# Editing an antibody Fv against a Streptomyces transposase

The target is a Mutator family transposase from Streptomyces, possibly just one domain of it.

Target sequence: MADKVREDDAIRGVVERLTSAFSATHSPADVEAAVAKTHASFMDRPVREFVPVLVERKARALLSESSG

Starting Fv, heavy and light chains: VH: QVQLVQSGAEVKKPGSSVKVSCKASGGISDNAFFGWVRQAPGQGLEWVGSVFPTYGVANYARKFQGRVTITADKSSNIAYMELTSLRFEDTAVYYCARSELRIDDETDYVYALGFRVWGQGTTVTVSS VL: QSALTQPPSASGSPGQSVTISCTGTYNNIGNRGGASWYQQHAGKVPKLMIFEVNKRPSGVPDRFSGSKSGNTASLTVSGLQAEDEADYYCSSYDLKRGTWVFGGGTKLTVL

Modelled complex:
Amino acid sequence: MADKVREDDAIRGVVERLTSAFSATHSPADVEAAVAKTHASFMDRPVREFVPVLVERKARALLSESSG
Amino acid sequence: QVQLVQSGAEVKKPGSSVKVSCKASGGISDNAFFGWVRQAPGQGLEWVGSVFPTYGVANYARKFQGRVTITADKSSNIAYMELTSLRFEDTAVYYCARSELRIDDETDYVYALGFRVWGQGTTVTVSS
Amino acid sequence: QSALTQPPSASGSPGQSVTISCTGTYNNIGNRGGASWYQQHAGKVPKLMIFEVNKRPSGVPDRFSGSKSGNTASLTVSGLQAEDEADYYCSSYDLKRGTWVFGGGTKLTVL
Repeated sequence: MADKVREDDAIRGVVERLTSAFSATHSPADVEAAVAKTHASFMDRPVREFVPVLVERKARALLSESSG
Repeated sequence: QVQLVQSGAEVKKPGSSVKVSCKASGGISDNAFFGWVRQAPGQGLEWVGSVFPTYGVANYARKFQGRVTITADKSSNIAYMELTSLRFEDTAVYYCARSELRIDDETDYVYALGFRVWGQGTTVTVSS
Repeated sequence: QSALTQPPSASGSPGQSVTISCTGTYNNIGNRGGASWYQQHAGKVPKLMIFEVNKRPSGVPDRFSGSKSGNTASLTVSGLQAEDEADYYCSSYDLKRGTWVFGGGTKLTVL
């Protein structure tokens, strides 16, 4: 099963990548909030190993919608 | 053209540890997923665990939890499997294999595309 | 004890069709991802033949086909050839276990 510490590290990596990708349109705080909201939406998913990739894809979509 | 090249055969004593490497030629894509599968002599394929290099998350078959650590270094394109407290029944060929994920963004359903690329296998023999 | 049940052996003559079954549960074979199938010749590494129930990777001949009904997946090998003699393993991602699971394998003999 996936490790909670490794999941939290993965989510921090998502924040770092999206902060870089959206630096022209969003503050780091905006990115962190979008990632946190998205991460919370998967809290009930029983299989955790794919949560970080789903979070990154959903948060990216949110940030793209708000800039566009 | 992706190839997976594994480290060489190991002969180990019971109670020791082994760390097998798996180097991916051609780099590691963001959706790449590495699994470790073993096959004891005359037996079938058995799942050990996996790692998702982009995210650093790993997942282990329950049988191996507490004894296995699977990691990846995306910058060097190497995945690792370390198995500790070796037993005679851990004697097997250990394969690394690579898959990719397909995600349906409407439903958040994740499809693994199967393990398309396999390493040559690493024979681990546990003998006193 | 394999999580997925396969017959231990199957056989057919050149030119015939053979179907190998793989029975699991709703959490694995019965989910949307379905089954994958691997061919393994003696002394060789496994090769992916089918994924997502019925999809073939590039380079796999169309005489290999897959299907699913409920919690049972099937691999059909038509037009049997001598080189089809191998072990065949089904696999699926189990949503309850959170892991990949394999069948015990089927030894296919071409008579």

The site spans two helical stretches of the target, Asp3 to Arg17 and Phe50 to Lys58, along with Phe42 and a loop running from Arg45 to Glu49. Numbering is sequential along each chain, and binder residues are marked heavy or light. All structures and binding effects here are computed, not measured in a laboratory.

## Round 1: heavy Y55F/L101P/D105S/V110T

Problem: Do these edits improve predicted affinity?

Solution: No, predicted affinity drops sharply, and no reliable pose emerges. The edits remove heavy Tyr55's hydrogen bond to target Glu56 and heavy Asp105's salt bridge to target Arg57, and alter two hydrophobic contacts with target Phe50. Their effects cannot be separated.

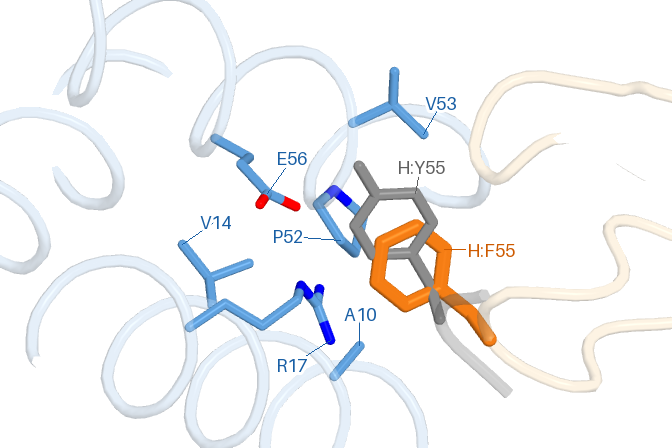
Heavy Y55F, old side chain gray and new orange, with target residues including Val14, Pro52 and Glu56 in blue. In every panel, a dashed line is a polar contact in that particular model; some don't hold up in repeat predictions, and the text doesn't count them.

## Round 2: heavy G56F

Problem: Would dropping heavy G56F mean missing a better binder?

Solution: No, predicted binding declines. Heavy Gly56 in CDR-H2 hydrogen-bonds to target Arg6 through its backbone. Phenylalanine makes no lasting contact, and heavy Tyr60 and Ile70 also lose their bonds to that arginine, suggesting that bulk disrupts the arrangement.

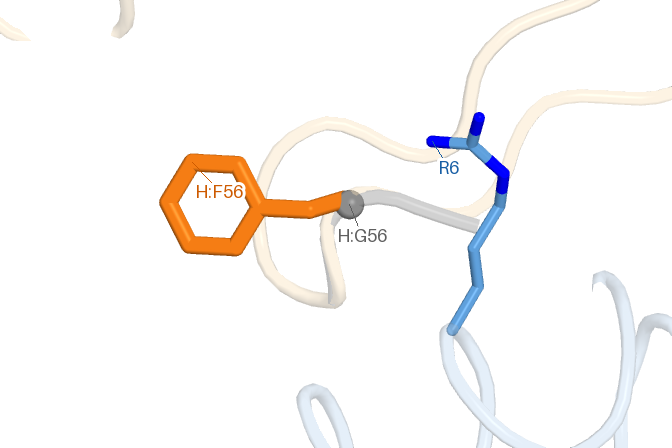
Heavy G56F with target Arg6.

## Round 3: heavy I103S

Problem: If the parent sequence acquires heavy I103S, which way does binding move?

Solution: Steeply downward, the prediction says, with no dependable pose. Heavy Ile103 in CDR-H3 rests against target Val53, Leu54 and Arg57. Serine is probably too small and polar to cover this largely greasy surface.

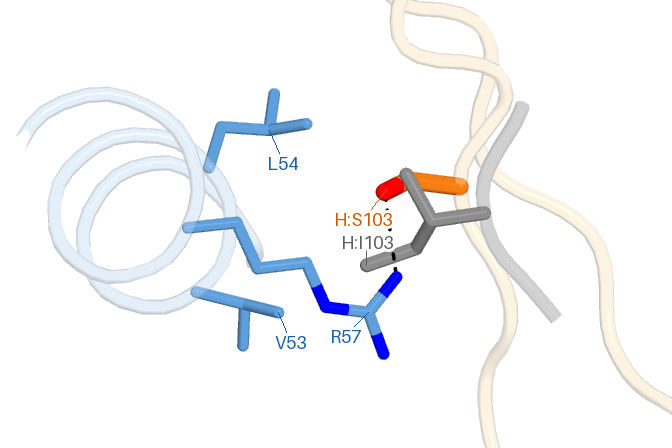
Heavy I103S with target Val53, Leu54 and Arg57.

## Round 4: heavy N31D/T107I/Y109E, light L95Y

Problem: Would swapping the parent sequence for this variant improve our hit?

Solution: Yes, a predicted improvement, and it becomes the parent sequence. Heavy Ile107 and Glu109 now graze target Arg45, light Tyr95 brushes target Pro46 as well as Val47, and heavy Phe33 gains packing on target Phe50. Heavy Asp31 makes no steady contact. Added negative charge may suit this arginine-rich site, but no edit is isolated.

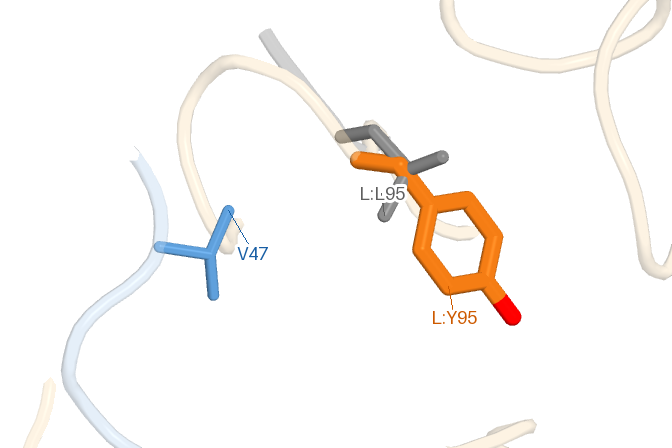
Light L95Y with target Val47.

## Round 5: heavy F33A, light Y93P/Y95D/G98V

Problem: How do these edits affect the bound state?

Solution: The modelled bound state is severely destabilised, leaving no trustworthy pose. Light Tyr93 normally hydrogen-bonds to target Glu49 and leans on target Phe50. Proline offers neither hydroxyl nor aromatic ring, though the other edits may share the blame.

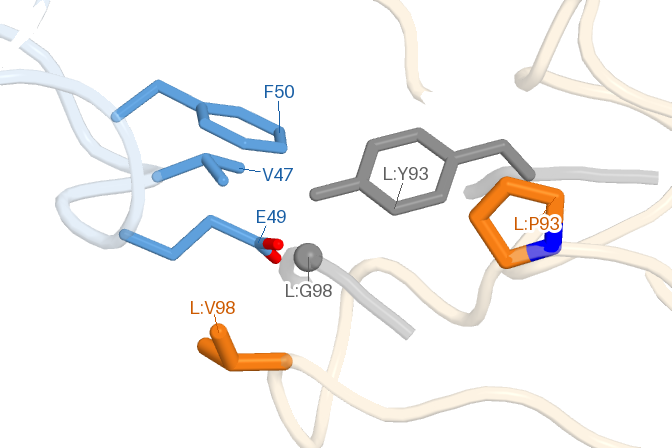
Light Y93P/G98V with target Val47, Glu49 and Phe50.

## Round 6: heavy A112P

Problem: Would heavy A112P make the binder better?

Solution: Probably not; predicted binding looks unchanged, and the edit is left behind. Proline in CDR-H3 reaches target Phe50 where alanine has no steady contact, so an extra contact need not bring a gain.

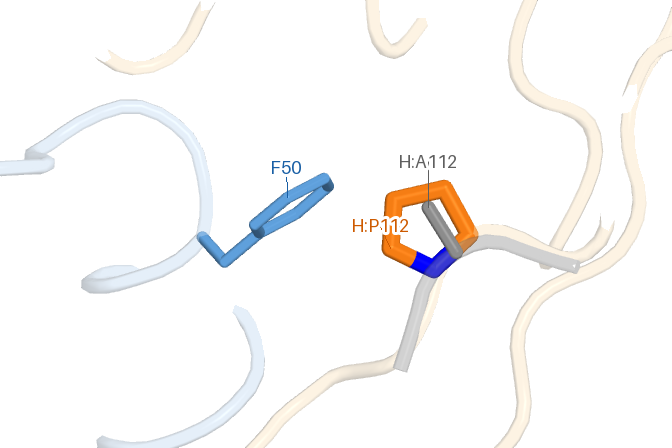
Heavy A112P with target Phe50.

## Round 7: heavy F33T

Problem: Does heavy F33T improve predicted affinity?

Solution: Yes, predicted affinity improves, and the edit joins the parent sequence. Heavy Phe33 in CDR-H1 presses against target Glu49 and Phe50, whereas threonine only skims them. Reduced contact does not itself explain the gain; relief of crowding is one possibility.

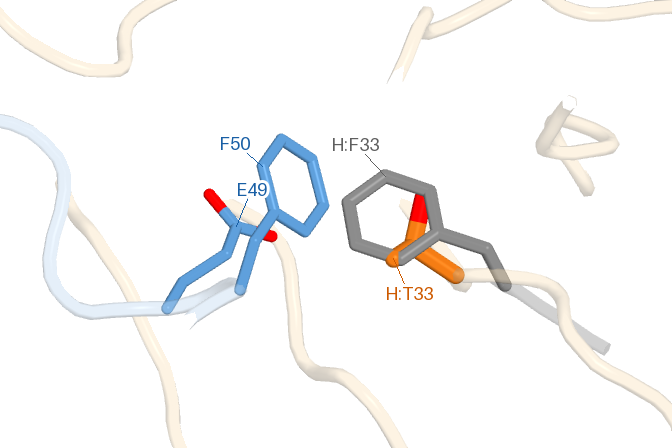
Heavy F33T with target Glu49 and Phe50.

## Round 8: heavy S50G/Y55G/G56S/D108F

Problem: Would skipping this variant mean missing a better binder?

Solution: No, computed binding declines steeply, and the pose is unresolved. Glycine removes the heavy Tyr55 ring that covers target Ala10, Val14, Pro52 and Val53, while phenylalanine cannot keep heavy Asp108's salt bridge to target Lys58. Both losses plausibly contribute.

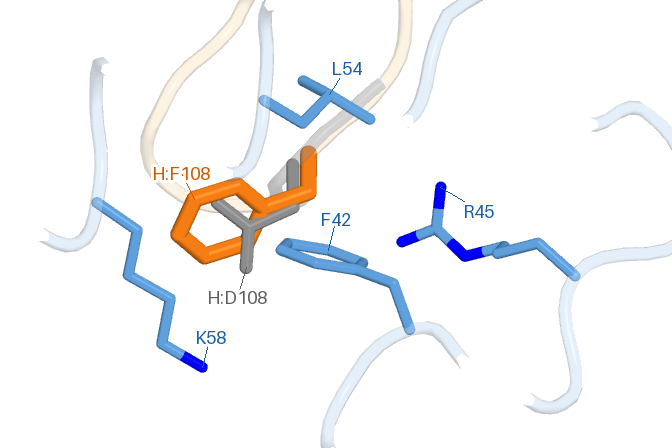
Heavy D108F with target Phe42, Arg45, Leu54 and Lys58.

## Round 9: heavy V51W/N59K

Problem: Which way does binding move with heavy V51W/N59K?

Solution: Far downward in the prediction, with no convincing pose. Heavy Val51 and Asn59 only brush target Arg6 and Glu49, respectively, so their contacts explain little. Tryptophan's bulk might distort CDR-H2.

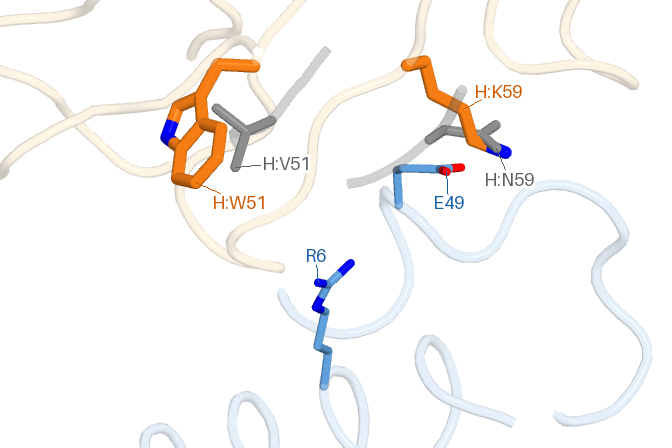
Heavy V51W/N59K with target Arg6 and Glu49.

## Round 10: heavy Y55N/G56R/D108S, light G98W

Problem: Would adopting this variant improve our hit?

Solution: No, it is a large predicted setback, without a reliable pose. Heavy Tyr55's ring and heavy Asp108's charge disappear, and two interface glycines become bulky. Heavy Arg56 might also repel target Arg6.

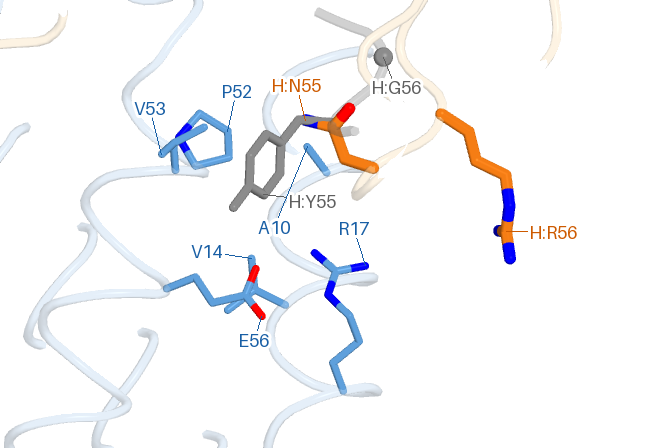
Heavy Y55N/G56R with target residues including Ala10, Val14 and Glu56.

## Round 11: heavy Y55F/G56I

Problem: What does heavy Y55F/G56I do to the bound state?

Solution: The computed bound state is strongly destabilised. Heavy Phe55 keeps the ring's packing but lacks the hydroxyl that bonds to target Glu56. Target Arg6 also loses its hydrogen bonds to heavy positions 56, 60 and 70, echoing round 2.

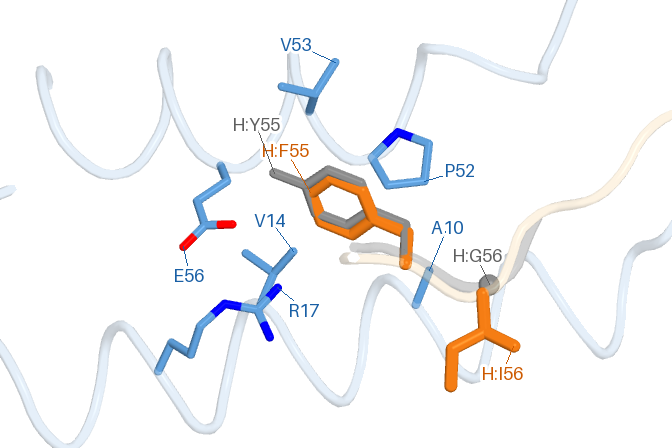
Heavy Y55F/G56I with target residues including Pro52, Val53 and Glu56.

## Round 12: heavy Y55W/G56D/V57G/L101T

Problem: Would these edits make the binder better?

Solution: Probably not; predicted binding looks far worse. Heavy Trp55 finds new partners, including target Glu7 and Glu49, but abandons target Val14, Val53 and Glu56. The bonds to target Arg6 vanish despite heavy Asp56's complementary charge. Heavy Thr101 still meets target Phe50.

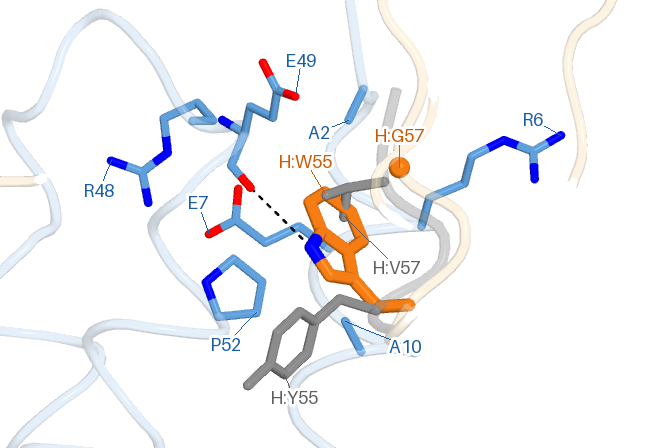
Heavy Y55W/V57G with target residues including Arg6, Glu7 and Glu49.

## Round 13: heavy D108F, light Y95I

Problem: Does this pair improve predicted affinity?

Solution: No, predicted affinity drops. Heavy Phe108 keeps the backbone bond to target Arg45 and adds packing on target Leu54, but forfeits the salt bridge to target Lys58. That charge may matter, although light Y95I confounds the comparison and light Tyr93 loses its packing on target Val47.

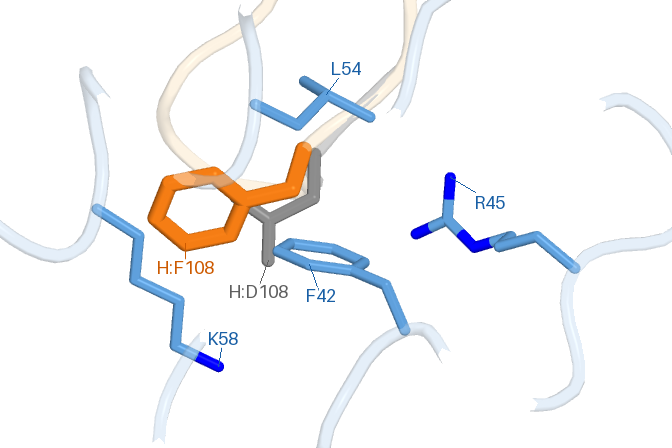
Heavy D108F with target Phe42, Arg45, Leu54 and Lys58.

## Round 14: heavy G56Y/L101A, light Y95L/G98M

Problem: Would omitting this variant cost us a better binder?

Solution: No, modelled binding falls sharply. The pose shifts: heavy Tyr56 meets target Arg17, light Met98 reaches target Asp3 and Arg48, heavy Ala101 loses target Phe50, and heavy Tyr55 leaves target Ala10, Val14 and Pro52. The new contacts apparently cannot replace the old.

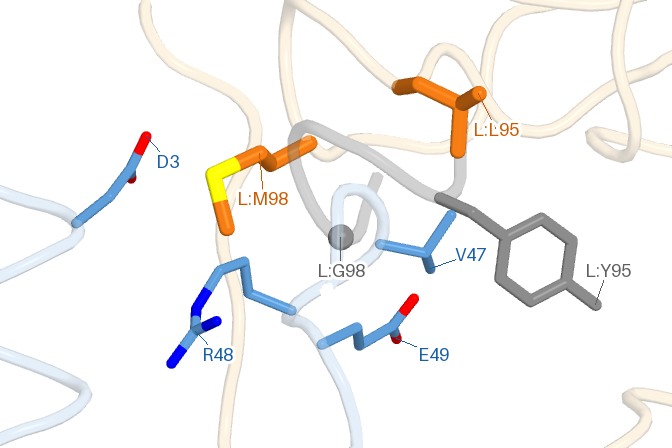
Light Y95L/G98M, the old binder laid onto the new pose, with target Asp3, Val47, Arg48 and Glu49.

## Round 15: heavy A58T, light Y95L

Problem: If the parent sequence acquires this pair, where does binding go?

Solution: Sharply downward, by prediction. Both positions touch the target only faintly before and after, yet heavy Tyr55 loses target Ala10, Val14 and Glu56. Branched threonine may displace CDR-H2, but neither edit is tested alone.

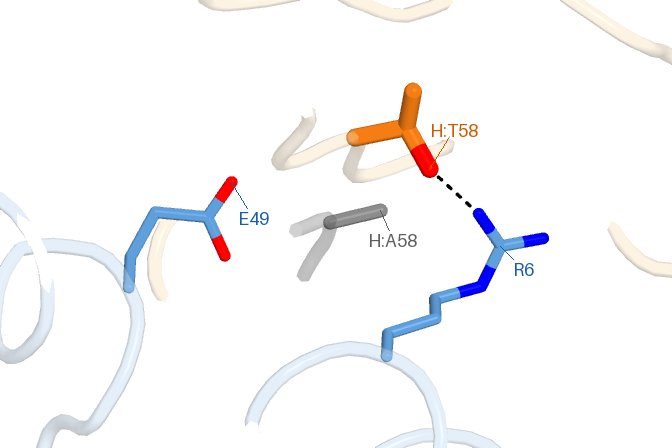
Heavy A58T with target Arg6 and Glu49.

## Round 16: heavy R116D, light R97V

Problem: Would switching to this variant improve our hit?

Solution: Yes, a predicted improvement, and both edits enter the parent sequence. Contacts do not explain it: heavy position 116 still has no steady partner, and light position 97 still grazes target Val47. Removing two arginines may ease repulsion from the site's basic residues.

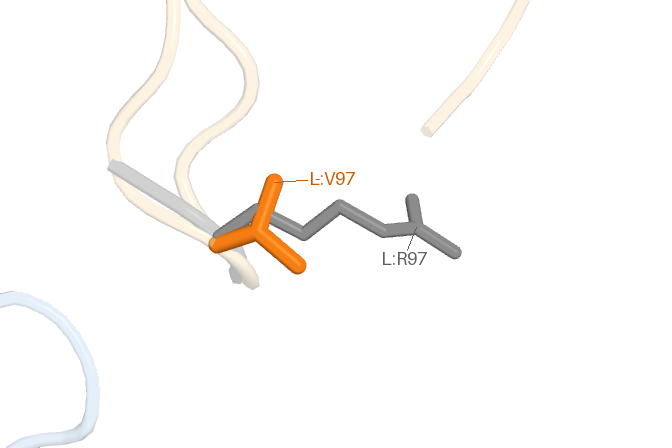
Light R97V, with no target residue close enough to draw.

## Round 17: light G98M

Problem: How does light G98M affect the bound state?

Solution: The modelled bound state is greatly destabilised. Light Gly98 in CDR-L3 skims target Val47 and Glu49. Methionine settles against that valine, but heavy Val57 loses its packing on target Arg6 and Glu49, suggesting that bulk here pries the interface apart.

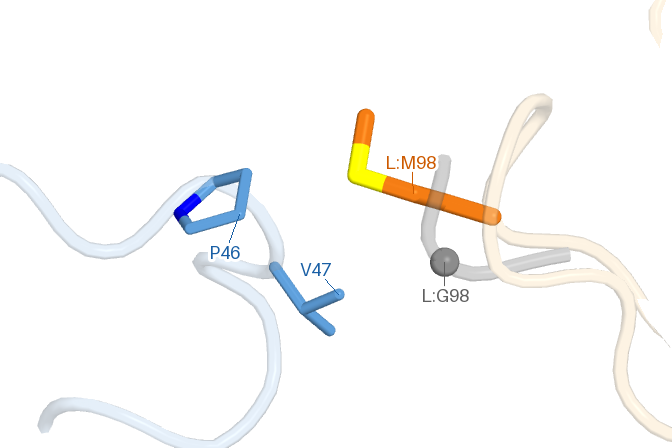
Light G98M with target Pro46 and Val47.

## Round 18: heavy F52W/G56Y/D105E, light K96L

Problem: Would this combination make the binder better?

Solution: Probably not; computed binding looks far worse. Heavy Trp52 and Glu105 preserve their predecessors' contacts. As in round 14, heavy Tyr56 meets target Arg17 while heavy Tyr55 leaves target Ala10, Val14 and Pro52, which casts suspicion on G56Y without isolating it.

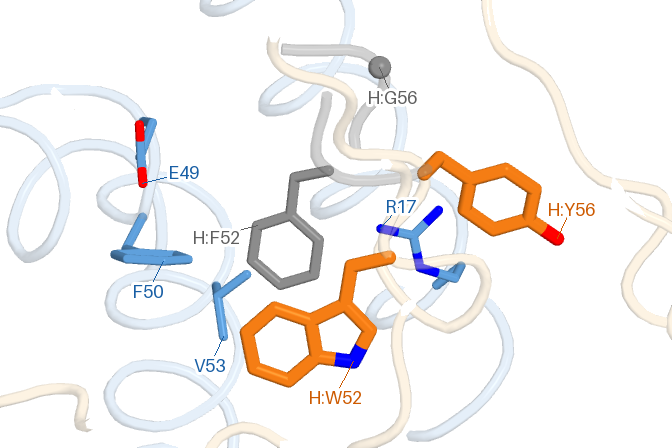
Heavy F52W/G56Y with target Arg17, Glu49, Phe50 and Val53.

## The final design

The best design comes from round 16 and carries heavy N31D/F33T/T107I/Y109E/R116D and light L95Y/R97V. It is predicted to bind far better than the start. In its confidently modelled interface, heavy Asp31 and Glu109 form salt bridges with target Arg57 and Arg45, respectively.

Final sequence: VH: QVQLVQSGAEVKKPGSSVKVSCKASGGISDDATFGWVRQAPGQGLEWVGSVFPTYGVANYARKFQGRVTITADKSSNIAYMELTSLRFEDTAVYYCARSELRIDDEIDEVYALGFDVWGQGTTVTVSS VL: QSALTQPPSASGSPGQSVTISCTGTYNNIGNRGGASWYQQHAGKVPKLMIFEVNKRPSGVPDRFSGSKSGNTASLTVSGLQAEDEADYYCSSYDYKVGTWVFGGGTKLTVL

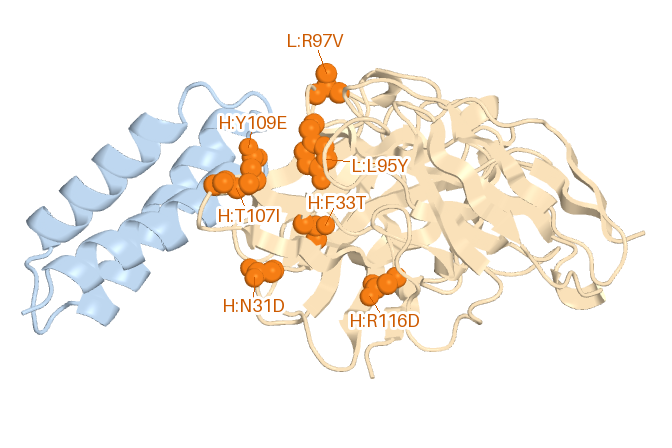
The final complex, target pale blue and binder pale orange, with side chains that differ from the start as orange spheres.

## What this target wants

The predictions favor hydrophobic cover for target Phe50, Val53 and Leu54, supplied by heavy Phe52, Leu101, Ile103 and Val110, with the clearest evidence for Ile103. Heavy Tyr55 and light Tyr93 combine ring packing with hydrogen bonds to target Glu56 and Glu49, respectively. Around this core, acidic side chains at heavy positions 31, 105, 108 and 109 pair with target Arg45, Arg57 and Lys58.

They also favor small residues in places: threonine over phenylalanine at heavy 33, glycine at light 98, and glycine at heavy 56, which holds target Arg6 together with heavy Tyr60 and Ile70. The changes to avoid, on these predictions, are enlarging either glycine, making heavy 103 small and polar, dislodging heavy Tyr55 and, less certainly, trading heavy Asp108's charge for extra packing.